Scientist: The target is a DUF3303 domain-containing protein from a Deltaproteobacteria bacterium.

Target sequence: MLFMNICTWPIENQRKVEEKWRKWKWPPGVEVLFEFTDLQGGRSFNVIKTDMKGLIATRSDWIDLVKFETFPVYPIGVSKHLARKYYG

Starting minibinder sequence: MKKYSPDDPEFRDAARAALDFVKALVKAGKISDARPYFYPSKKTGILRALLVPRDSGYTKADVEAYKERLD

Computed backbone of the complex, before any changes:
Amino acid sequence: MLFMNICTWPIENQRKVEEKWRKWKWPPGVEVLFEFTDLQGGRSFNVIKTDMKGLIATRSDWIDLVKFETFPVYPIGVSKHLARKYYG
Amino acid sequence: MKKYSPDDPEFRDAARAALDFVKALVKAGKISDARPYFYPSKKTGILRALLVPRDSGYTKADVEAYKERLD
């Protein structure tokens, strides 16, 4: 299933988030379509294909720094092409 | 997970599809209008974008410097 994550953090934590991001790896079994970051800081976005175990692992790694808003998404139009490429 | 190189012919198609998600988020009011700068991660090959606010004064050098900081 595809999930969009909208991730936010207080801007005073920006460098701490960046440091952790550079060292962090997506949990096994999580397929990442893309990762977007706001150049001004304080937020990022991603779309992943995973199950509930992968969602929990991802959110748990960041629970101390980053707020997650997570919801299912369905590919349409050009985004359907990308989803077919990643997921068959 | 799909890994891209900068020369991958599929990279532009992947970025175009990812742009539809950005546009949907703008329409839904989840993010402000911004111009995405697409690139593949050096370490993972994952499709990434830096979202550059429109009319912000950020230069290509600013974008590249931030990109390097994330990799």

Colleague: Every structure and binding outcome here is predicted, and none has been measured.

Scientist: Does changing the binder's F to M at position 21 and L to A at position 51 enhance affinity over the starting design?

Colleague: No, predicted affinity is greatly diminished. In the parent, helical F21 rests against the target's F34, V47 and V73, while strand residue L51 touches its F36, T37 and F45. The variant cannot be placed reliably on the target. Shrinking both probably hollows out a hydrophobic core, though their effects can't be separated.

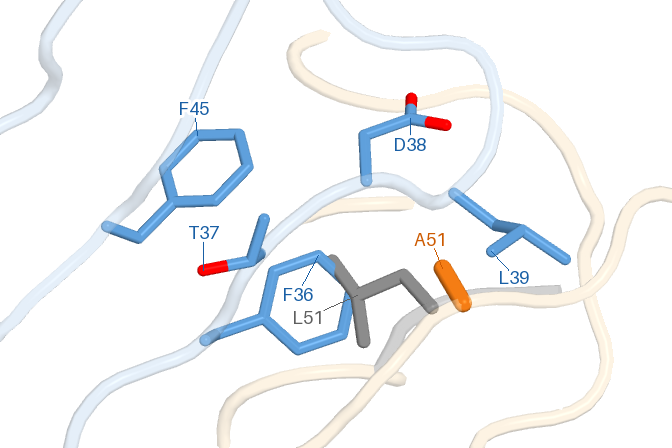
L to A at binder position 51 near target F36, T37 and F45, with the old side chain gray, the new one orange and target residues blue. The close-ups each come from a single predicted structure, whose polar contacts are dashed; some don't hold up in repeat predictions, and the text doesn't count them.

Scientist: With L to F at position 70, does the design bind more tightly than the parent?

Colleague: No, about as tightly, by prediction. In the binder's second helix, L70 touches target T37, and the ring adds W9, E18 and W21. But binder Y66 loses its hydrogen bond to E18, which may offset the gain.

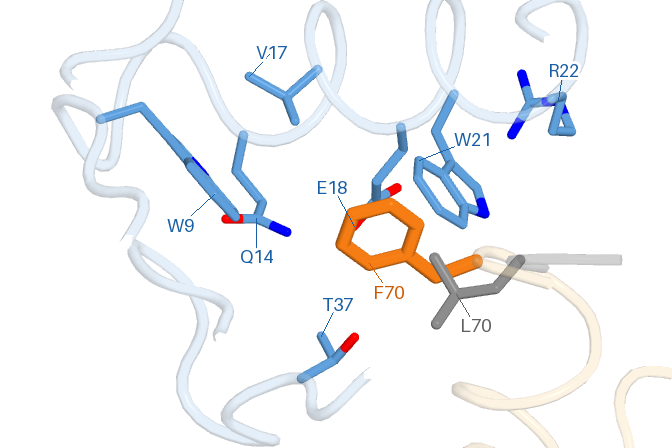
L to F at position 70, with target W9, E18, W21 and T37.

Scientist: Does Y to K at position 66 weaken binding?

Colleague: No, it is predicted to strengthen it, and this design becomes the parent. On that same helix, tyrosine hydrogen-bonds to target Q14 and E18 and touches T37 and L39. Lysine keeps the L39 contact and forms a salt bridge with E18, so a positive charge seems to suit this acidic spot.

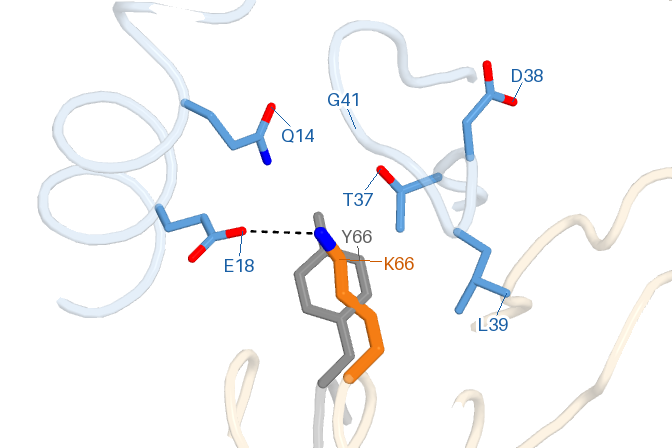
Y to K at position 66, with target Q14, E18 and L39.

Scientist: Does binding improve with F to E at position 38 and R to M at position 69?

Colleague: No, predicted binding declines sharply, leaving no trustworthy complex. The parent's F38, on its first strand, meets target F36, and its R69 pairs with target E18. Putting a charge beside an aromatic ring or removing a salt bridge could each be costly.

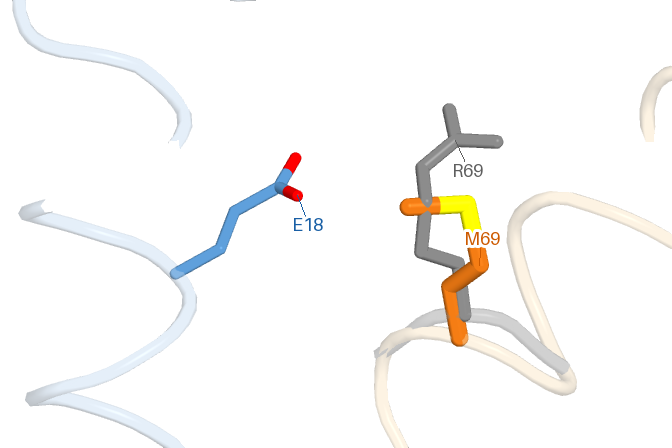
R to M at position 69, with target E18.

Scientist: Imagine M to W at position 1 and A to H at position 17. How would affinity compare?

Colleague: It is expected to be lower. At the binder's tip, methionine touches target V32, and tryptophan adds E31. In the first helix, alanine grazes target S79, while histidine finds no lasting partner. These contacts don't explain the drop.

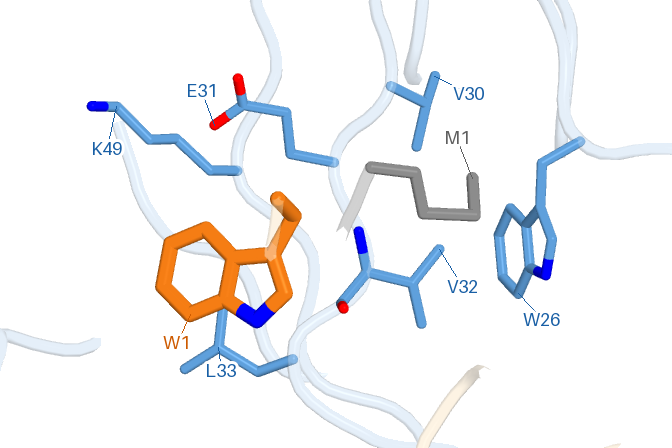
M to W at position 1, with target E31 and V32.

Scientist: Do A to P at position 14 and F to W at position 21 enhance affinity?

Colleague: No, computed affinity is diminished. Proline gains a contact with target L82, and tryptophan extends the old ring's reach to residues including F36, I76 and S79. Yet binder F38 and L47 lose touch with target F36 and F34. The bigger ring may crowd its neighbours, or proline may distort the first helix.

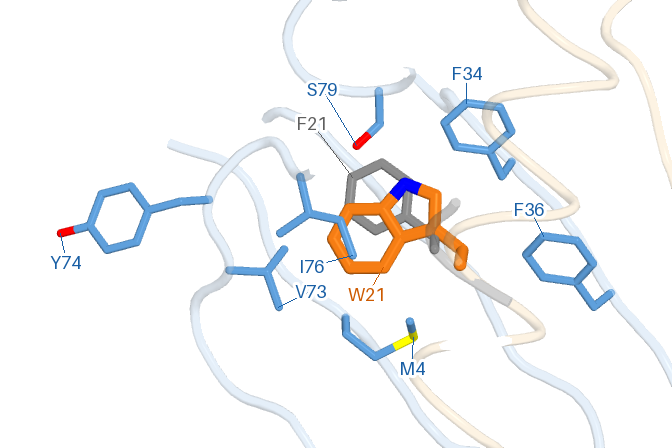
F to W at position 21, with target M4, F34, F36 and V73.

Scientist: With M to Q at position 1 and D to E at position 71, is binding tighter?

Colleague: Yes, it is modelled as tighter, and both mutations carry forward. Glutamine keeps the contact with target V32, adds E31 and hydrogen-bonds to the V32 backbone. At the binder's other end, either acid only brushes target R22. The hydrogen bond is a plausible cause, but the mutations come together.

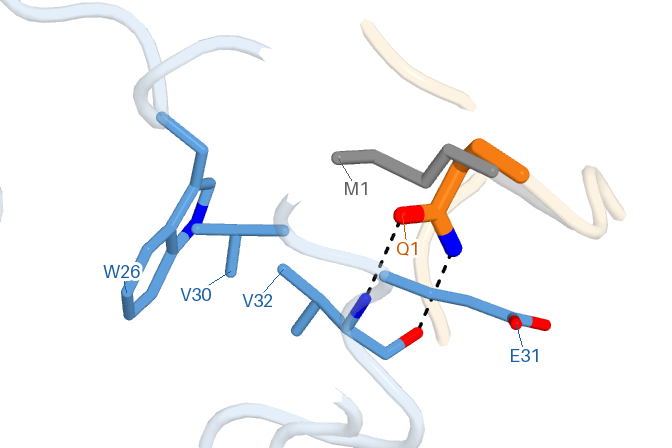
M to Q at position 1, with target E31 and V32.

Scientist: Does A to H at position 49 weaken binding?

Colleague: Yes, severely, with no dependable binding arrangement predicted. A49 lies in the binder's second strand, its backbone hydrogen-bonded to target E35 and T37 and its methyl against F36. There is probably too little room for a ring where these strands pair.

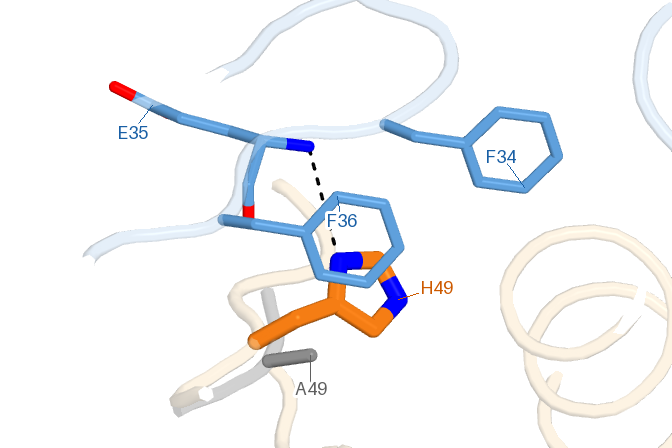
A to H at position 49, with target F34, E35 and F36.

Scientist: Is binding improved by Y to F at position 4 and A to M at position 49?

Colleague: No, it declines in the prediction. Loop position 4 merely shifts from skimming target Y86 to skimming Y87. Methionine preserves the strand pairing and F36 contact, but binder A18 and F38 lose F36, and L51 loses T37. A flexible chain may squeeze in at its neighbours' expense, though its effect isn't isolated.

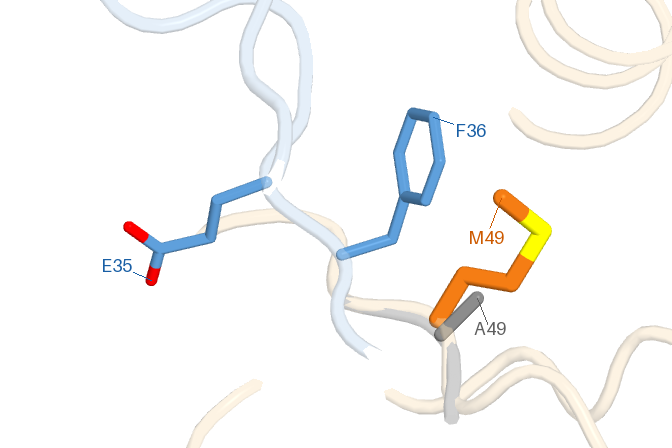
A to M at position 49, with target E35 and F36.

Scientist: Suppose the only mutation is K to R at position 43. How does affinity compare?

Colleague: Predicted affinity is roughly unchanged, so the parent stays. This loop lysine has little contact with target R22, whereas arginine hydrogen-bonds to the target's W21 backbone. A bond at the rim may gain little because water competes for it.

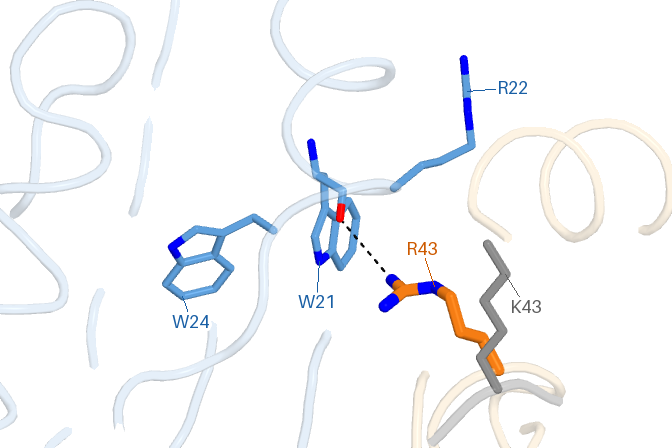
K to R at position 43, with target W21 and R22.

Scientist: Do V to I at position 52 and Y to K at position 58 enhance affinity?

Colleague: No, it is computed to be comparable. Strand position 52 touches target L39 either way. In the following loop, lysine keeps tyrosine's contact with L39 but loses Q40, suggesting some tolerance here.

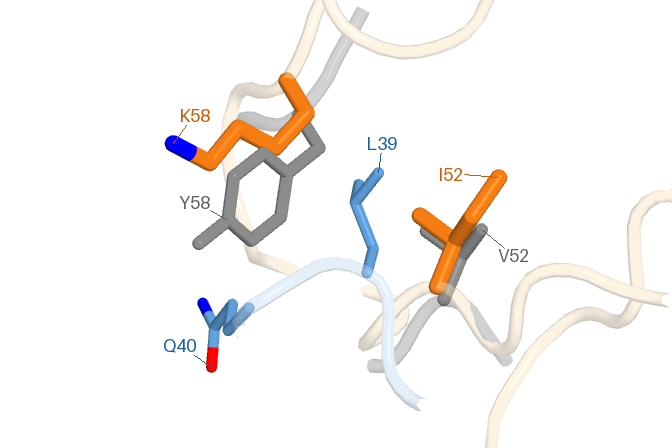
V to I at position 52 and Y to K at position 58, with target L39 and Q40.

Scientist: Does V to L at position 22 with A to R at position 49 give tighter binding?

Colleague: No, predicted binding is far less tight, and no credible fit emerges. Both parent residues lean on target F36, from the helix and strand respectively. Arginine's bulk fits the crowding idea at position 49, although leucine could contribute too.

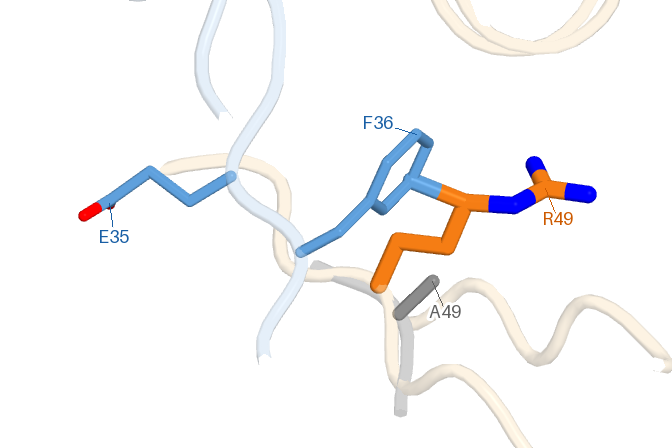
A to R at position 49, with target E35 and F36.

Scientist: Does R to H at position 69 weaken binding?

Colleague: No, modelled binding looks unaffected, and arginine stays. Histidine replaces the salt bridge to target E18 with hydrogen bonds to E18 and R22. A polar partner may be enough at this end of the second helix.

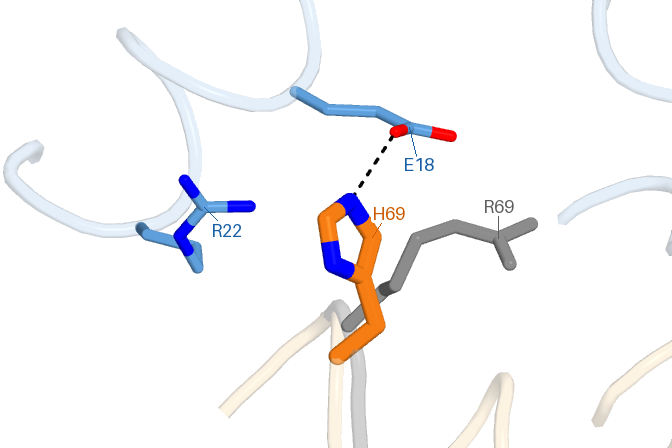
R to H at position 69, with target E18 and R22.

Scientist: Does Q to L at position 1 improve binding?

Colleague: No, it is predicted to decline. Leucine only grazes target E31 and loses glutamine's contact and hydrogen bond with V32. Its side chain cannot hydrogen-bond, which supports a role for glutamine's amide at this strand edge.

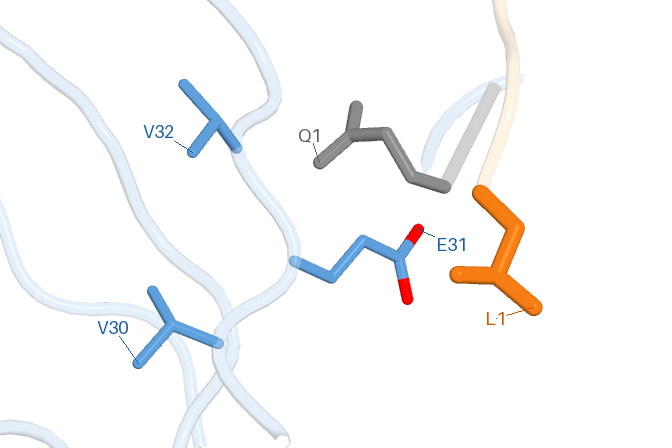
Q to L at position 1, with target E31 and V32.

Scientist: Picture Q to Y at position 1 with L to F at position 25. Where does affinity land?

Colleague: Far lower, by prediction. Tyrosine leaves target E31 and V32 for W26, hydrogen-bonding to its backbone. In the first helix, leucine touches target M4 and F45, whereas phenylalanine trades F45 for F71 and V73. Binder K30 and I31 also lose contacts with target R43. Either ring could be disturbing the fit.

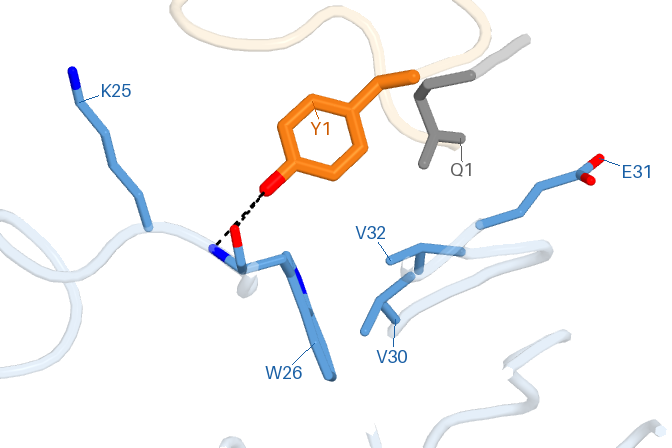
Q to Y at position 1, with target W26, E31 and V32.

Scientist: Do A to V at position 17 and L to V at position 50 enhance affinity?

Colleague: Yes, predicted affinity is enhanced, and both are kept. Valine 17 settles against L82 and A83 on a target helix that alanine only skims. Valine 50, in the second strand, makes firmer contact with target L39 than leucine does. Binder Y4 and D20 also gain hydrogen bonds to target Y87 and the V78 backbone. Snugger packing may explain the gain, but neither valine can be credited alone.

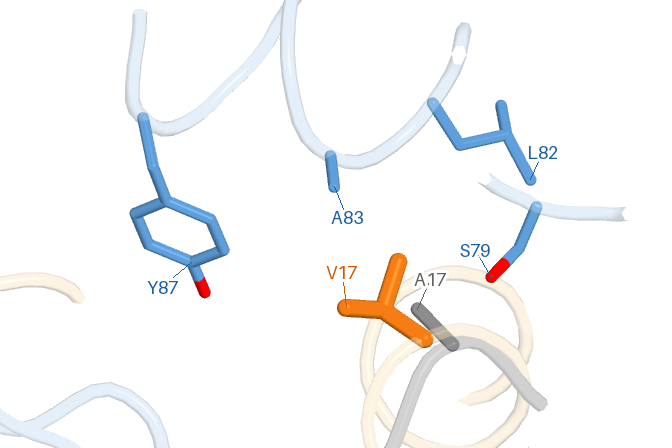
A to V at position 17, with target S79, L82, A83 and Y87.

Scientist: Which design is best overall?

Colleague: That last one, which is predicted to bind far better than the start. It carries Q1, V17, V50, K66 and E71.

Final sequence: QKKYSPDDPEFRDAARVALDFVKALVKAGKISDARPYFYPSKKTGILRAVLVPRDSGYTKADVEAKKERLE

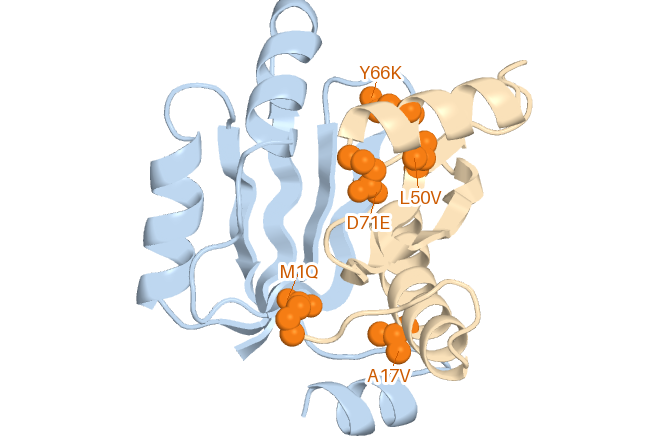
The final complex, with the target pale blue, the binder pale orange and side chains that differ from the start as orange spheres.

Scientist: What does this target want from a binder?

Colleague: The predictions favor a binder strand, through positions 47, 49 and 51, paired with the target's backbone at E35, T37 and L39. Position 49 does best as a small alanine. Around it, hydrophobic A18, F21, V22, L25, F38 and L51 cover the target's patch of M4, F34, F36, F45, V47 and V73.

At the edges, they favor lysine at 66 and arginine or histidine at 69 facing target E18, and glutamine at 1 for the target's V32 backbone. Compact valines at 17 and 50 help as a pair, facing target L82 and L39. Positions 43, 52, 58 and 70 tolerate the substitutions tried.

They argue against bulk at 49 and leucine at 1. Resizing or charging the hydrophobic core also fares poorly, though that evidence comes from paired mutations. Extra contacts alone are a poor guide, since larger side chains here often gain them while their neighbours lose others.